Refining a nanobody against a carrier domain

The starting design is a 118-residue nanobody, modelled against the helices and loops of a carrier domain-containing protein from Actinomycetes. Every structure and outcome here is computed, with designs scored at their predicted interfaces, and nothing is measured.

Target: MTSGTESRTDDVQGVVLDFLRARTGAEWDAERDLFAEGGLSSLFAMELVVHLEQCFDVEIAGPDLRLDNFRTVRAMTALVDRLRAGGAGG

Starting nanobody: EVQLVESGGGLVQPGGSLRLSCAASDYTKDVDAMGWYRQAPGKGREFVAAITRDGEGLYADSVKGRFTISRDNSKNTVYLQMNSLRAEDTAVYYCAALGADPEDRFYWGQGTQVTVSS

Modelled complex:
Amino acid sequence: MTSGTESRTDDVQGVVLDFLRARTGAEWDAERDLFAEGGLSSLFAMELVVHLEQCFDVEIAGPDLRLDNFRTVRAMTALVDRLRAGGAGG
Amino acid sequence: EVQLVESGGGLVQPGGSLRLSCAASDYTKDVDAMGWYRQAPGKGREFVAAITRDGEGLYADSVKGRFTISRDNSKNTVYLQMNSLRAEDTAVYYCAALGADPEDRFYWGQGTQVTVSS
């Protein structure tokens, strides 16, 4: 009997890596530049903004809306962690 | 700074069509991608579609087959042809643009209302 599903929003990096694998069919790690030559189109960054907002219940606005914040999984993890820490409960 | 000017919103019946336009003005750098988001009252922002300078497009699953994004690079203008409109397409549609440089910001328009109602 399956009981209680643990939230995966506490593992931001893992959730983002899973999304990338599902969406691209490729393997990624935390340091790989998503938009380098042979990588993903910058269009994908536009989709990532809303995906992160929805998955982690954060608002990404103003100076945080920069391509560099979406360039690697590590960058996106740091962004989400910062937003959740600064906006906890809000 | 890039400024975005939107037009084409309005009231339309279900099954109808609208065409949105968004022109990027005051552009001194290459705008890599342009596209559209939308937001209905009480809901989060949703990605709709975007297109690169080279014509590569990306669509949300909810609009695929009904909406077509296109671009006129000589005018730095993006268009969204919306066909087979449904009530759930009702939202404020925001134009967005992303520059080519790593430090570039996303730029947003003021939004144009699309209402699908009988």

Numbering runs sequentially along each chain, with no antibody scheme. The nanobody's CDR2 gathers T52, E56 and L58 around target L43, while D32 in CDR1 hydrogen-bonds to target S42. Framework residues Y37 and F47 lie against target M46, and R45 forms a salt bridge with target E53. In CDR3, F106 covers target A45, M46, V49 and L65.

Each design below alters the nanobody and is compared with the reference, the best design up to that point.

Q: What does K29->D in CDR1 do?

A: Predicted affinity holds level, and K29 stays. Neither side chain keeps a lasting contact with the target, which probably explains why reversing the charge matters so little.

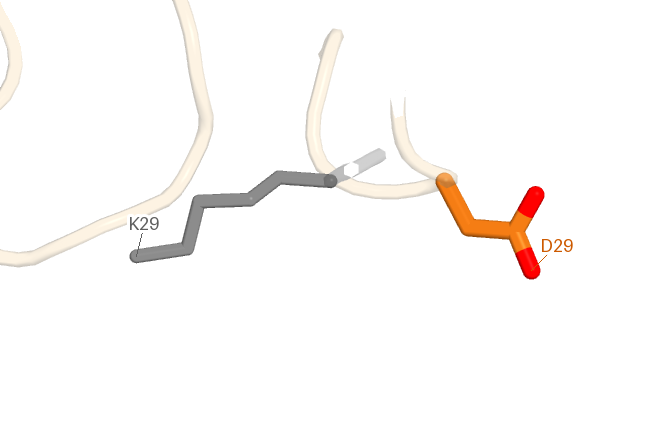
K29->D, with no target residue near enough to draw; close-ups show old side chains in gray, new ones in orange and target residues in blue. In every panel, a dashed line is a polar contact in that particular model; only those that persist from model to model count as bonds in the text.

Q: What about I51->Y in CDR2 with F106->Q in CDR3?

A: The pair is inferior by the score and is dropped. I51 only grazes target L43, whereas F106 covers a hydrophobic patch that polar glutamine may suit poorly. The new complex cannot be placed reliably, and neither substitution can be singled out.

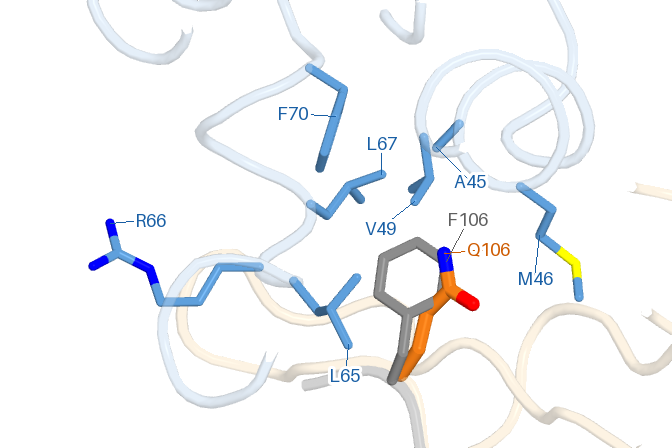
F106->Q beside target A45, M46, V49 and L65.

Q: How does G57->T in CDR2 fare?

A: It ties with the reference and is not kept. Threonine, like glycine, merely brushes target L43.

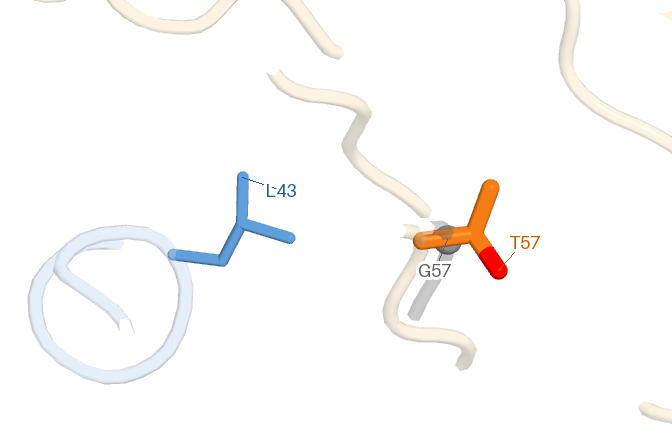
G57->T near target L43.

Q: And G57->K?

A: Predicted affinity is again about unchanged, so glycine remains. Lysine hardly reaches target L43. Contacts appear elsewhere, including a hydrogen bond from nanobody E56 to target S41, but bring no net benefit.

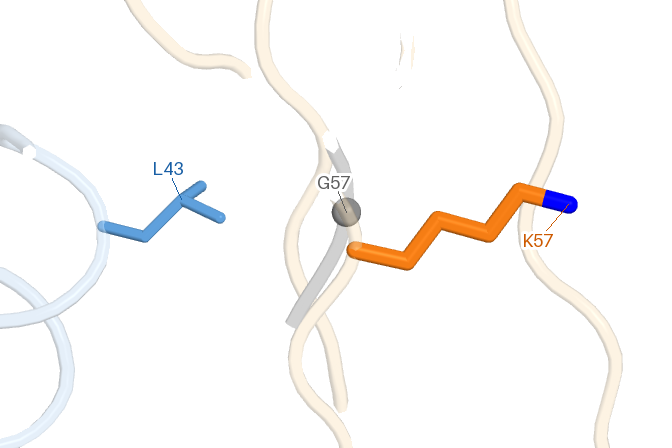
G57->K near target L43.

Q: What happens with G35->L in CDR1 and L58->E in CDR2?

A: This design is expected to be a much weaker binder and is discarded. G35 sits at the edge of target M46, where leucine may not fit. L58 rests against target L43, and glutamate would put a charge there, near the acidic target E47. Either could be responsible, and the modelled pose is too uncertain to tell.

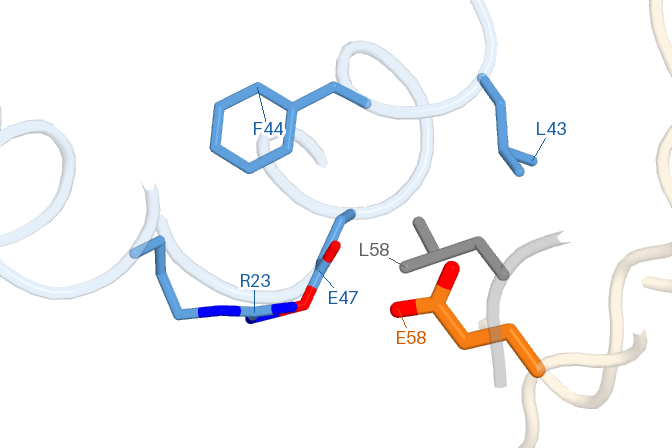
L58->E with target R23, L43, F44 and E47.

Q: What do D104->Y and F106->Y do in CDR3?

A: The score hardly moves, and neither is adopted. Y104 leans on target L67, which aspartate only skims. Y106 keeps the phenylalanine's contacts, reaches target R66 and F70, and hydrogen-bonds to the backbone of target A45. These gains may be offset elsewhere, as nanobody R45, A50 and W108 lose their respective contacts with target V50, M46 and L65.

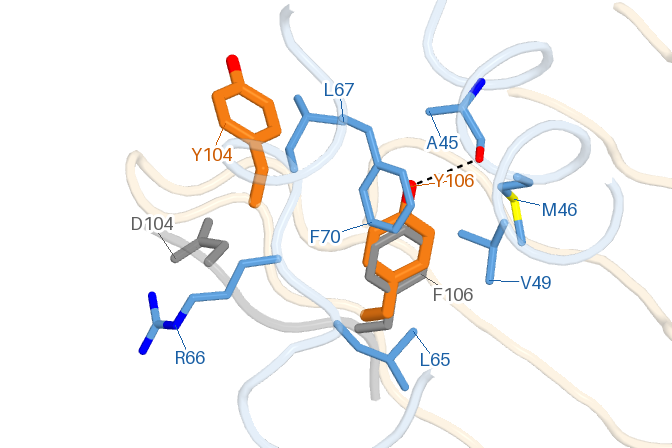
D104->Y and F106->Y with target A45, M46, L65, L67 and F70.

Q: How does T52->D in CDR2 compare?

A: It scores on a par with the reference, which stands. Aspartate lies against target L43 as threonine does, although nanobody E56 slips off that leucine. The position seems to tolerate a small charged side chain.

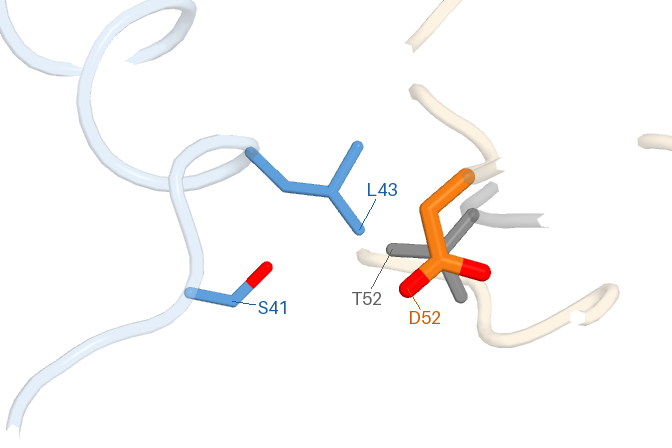
T52->D beside target S41 and L43.

Q: What about E103->D with D104->N in CDR3?

A: Predicted affinity rises, and this becomes the reference. Position 103 stays peripheral, near target R66. At 104, a glancing contact gives way to packing against target L67 and a hydrogen bond between their backbones. A neutral amide may settle beside leucine more easily than a carboxylate, though this pair alone cannot assign the credit. The gain comes despite nanobody R105 approaching the similarly positive target R66.

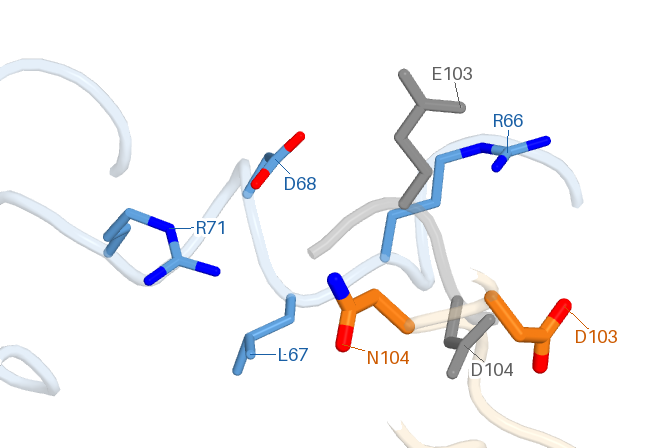
E103->D and D104->N with target R66, L67, D68 and R71.

Q: What does A96->L do at the base of CDR3?

A: The design is superior by the score, so L96 joins D103 and N104 in the reference. Alanine scarcely reaches target M46, while leucine presses against it, plausibly filling space beside the nonpolar methionine. Nanobody A33 also meets M46, and F106 gains target L67. The salt bridge from nanobody R45 to target E53 is lost.

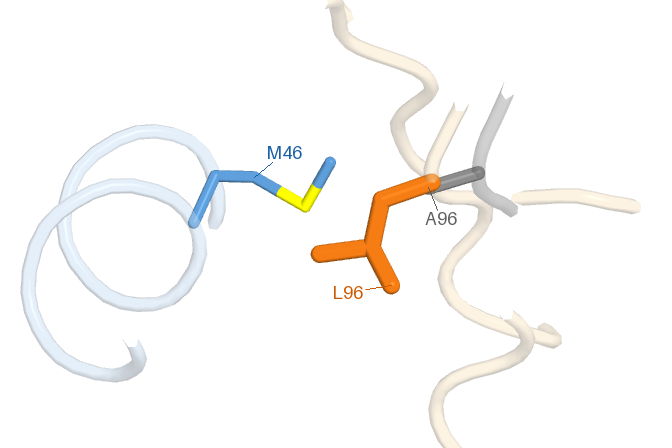
A96->L beside target M46.

Q: How does A33->D in CDR1 fare?

A: Predicted affinity falls, and alanine stays. Aspartate gives up target M46, touches L43 and hydrogen-bonds to S42, while nanobody D32 loses its own bond to that serine. Nanobody A50 also leaves M46. The apparent result is a swapped hydrogen bond and less cover for the methionine.

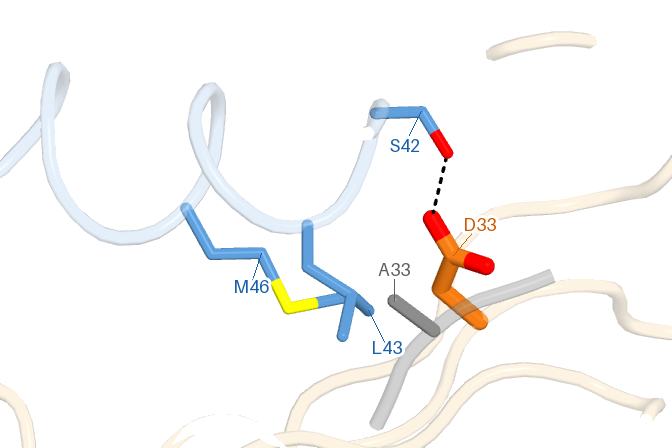
A33->D with target S42, L43 and M46.

Q: What if N104->D restores the original aspartate?

A: Predicted affinity falls sharply, so N104 is retained. Aspartate keeps the packing and backbone bond with target L67 and even adds a salt bridge to target R71, while nanobody A50 loses target M46. The contacts do not readily explain so large a drop, but it suggests that asparagine mattered in the earlier pair.

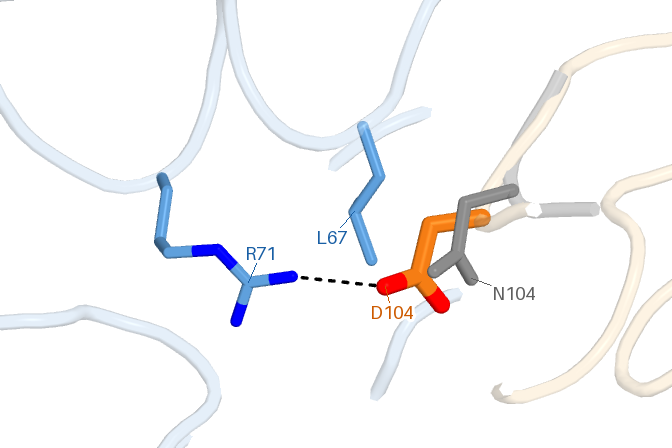
N104->D with target L67 and R71.

Q: What about E56->D in CDR2 with F106->I in CDR3?

A: A far weaker binder is expected, and both are set aside. The shorter D56 nearly loses target L43. In the reference, F106 spans target A45, M46, V49, L65, R66, L67 and F70, but isoleucine holds only L65, through packing and the backbone hydrogen bond.

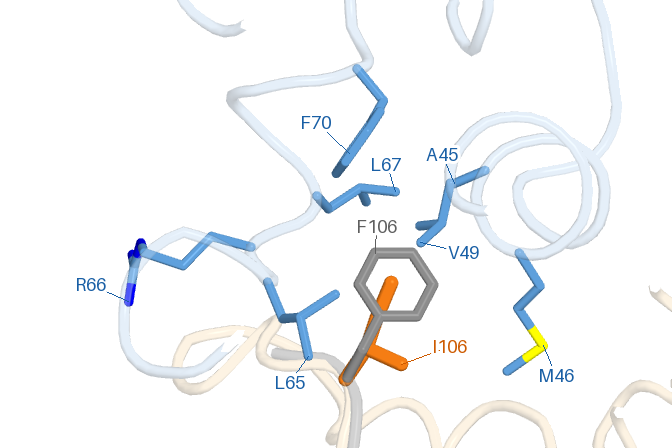
F106->I with target A45, M46, V49, L65 and F70.

Q: And F106->I alone?

A: It is far inferior by the score, so F106 stays. Contact again shrinks to target L65, and nanobody A33 and A50 come away from target M46. This substitution is enough for a large loss, suggesting that a branched hydrophobic side chain cannot replace the broad, flat ring.

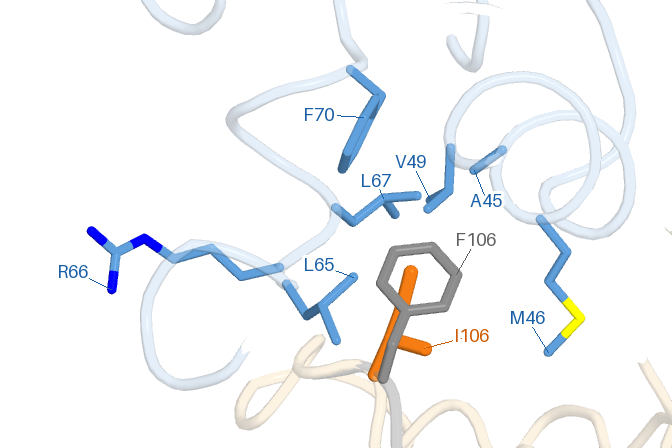
F106->I with target M46, V49, L65, L67 and F70.

Q: What does A33->P do in CDR1?

A: The expected result is a weaker binder, and it is not kept. Proline touches target S42 and L43 as well as M46, but the hydrogen bond from nanobody D32 to S42 disappears. Aspartate at 33 costs the same bond, so alanine may work by leaving its neighbor undisturbed.

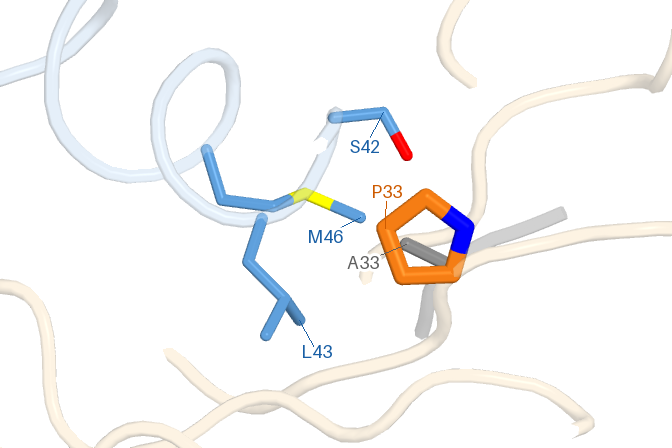
A33->P with target S42, L43 and M46.

Q: How does G57->T in CDR2 combine with F106->I?

A: Predicted affinity falls, and the reference stands. T57 only brushes target L43, and I106 again keeps just target L65 from the ring's patch. The drop is smaller than with isoleucine alone, for no reason evident in the contacts.

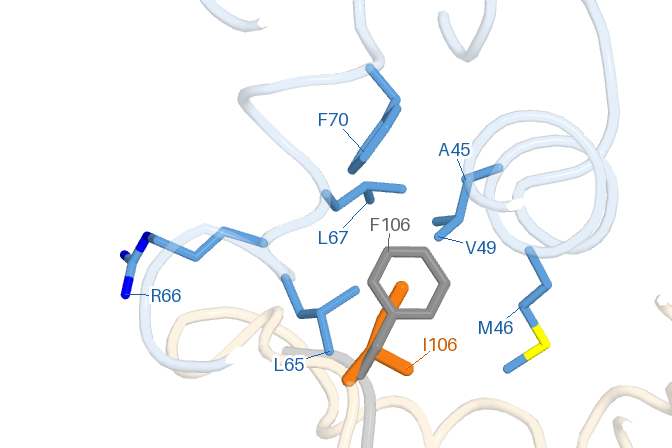
F106->I with target A45, M46, V49 and L65.

Q: What about N104->S in CDR3?

A: This design is much inferior by the score, and asparagine remains. Serine preserves the packing and backbone bond with target L67, but nanobody F106 loses target V49 and L67, and A50 loses target M46. Since neutral serine also does poorly, charge alone cannot explain the preference. Asparagine may help seat the loop, though that is an inference.

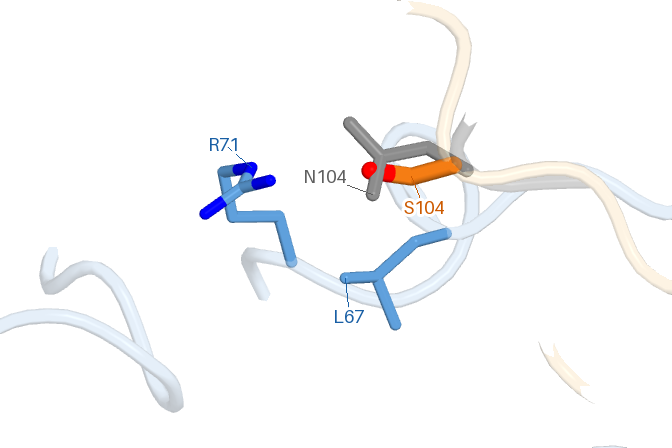
N104->S with target L67 and R71.

The best design overall carries A96->L, E103->D and D104->N. It is expected to be a far stronger binder than the start, with moderate confidence in its modelled interface.

Final nanobody: EVQLVESGGGLVQPGGSLRLSCAASDYTKDVDAMGWYRQAPGKGREFVAAITRDGEGLYADSVKGRFTISRDNSKNTVYLQMNSLRAEDTAVYYCLALGADPDNRFYWGQGTQVTVSS

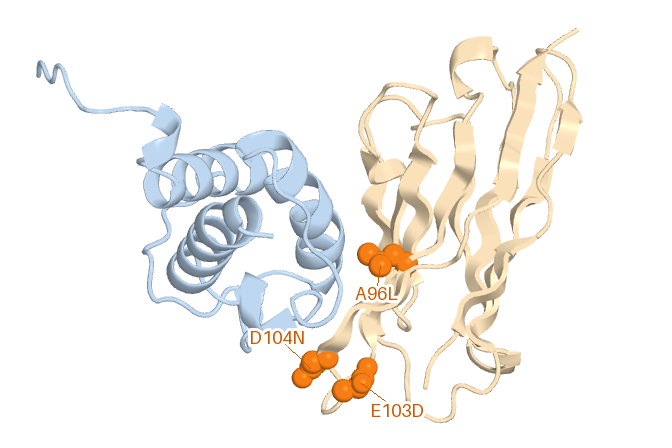
The final complex, with the target pale blue, the nanobody pale orange and the side chains that differ from the start as orange spheres.

The predictions favor a binder that covers the target's hydrophobic face. That means an aromatic ring at nanobody position 106, spanning the patch from target A45 and M46 to L65 and F70, and leucine at 96 against target M46, helped by A33 and A50. They favor asparagine at 104, where the backbone bonds to target L67, and alanine at 33, which leaves D32 bonded to target S42. Nanobody T52, E56 and L58 flank target L43, while positions 29, 52 and 57 tolerate the single substitutions tried.

The models disfavor isoleucine at 106, aspartate or serine at 104, and aspartate or proline at 33. The pairs I51->Y with F106->Q and G35->L with L58->E are also best avoided. Salt bridges are a poor guide here: the one from nanobody R45 to target E53 is absent from the best design and returns in designs predicted to bind more weakly.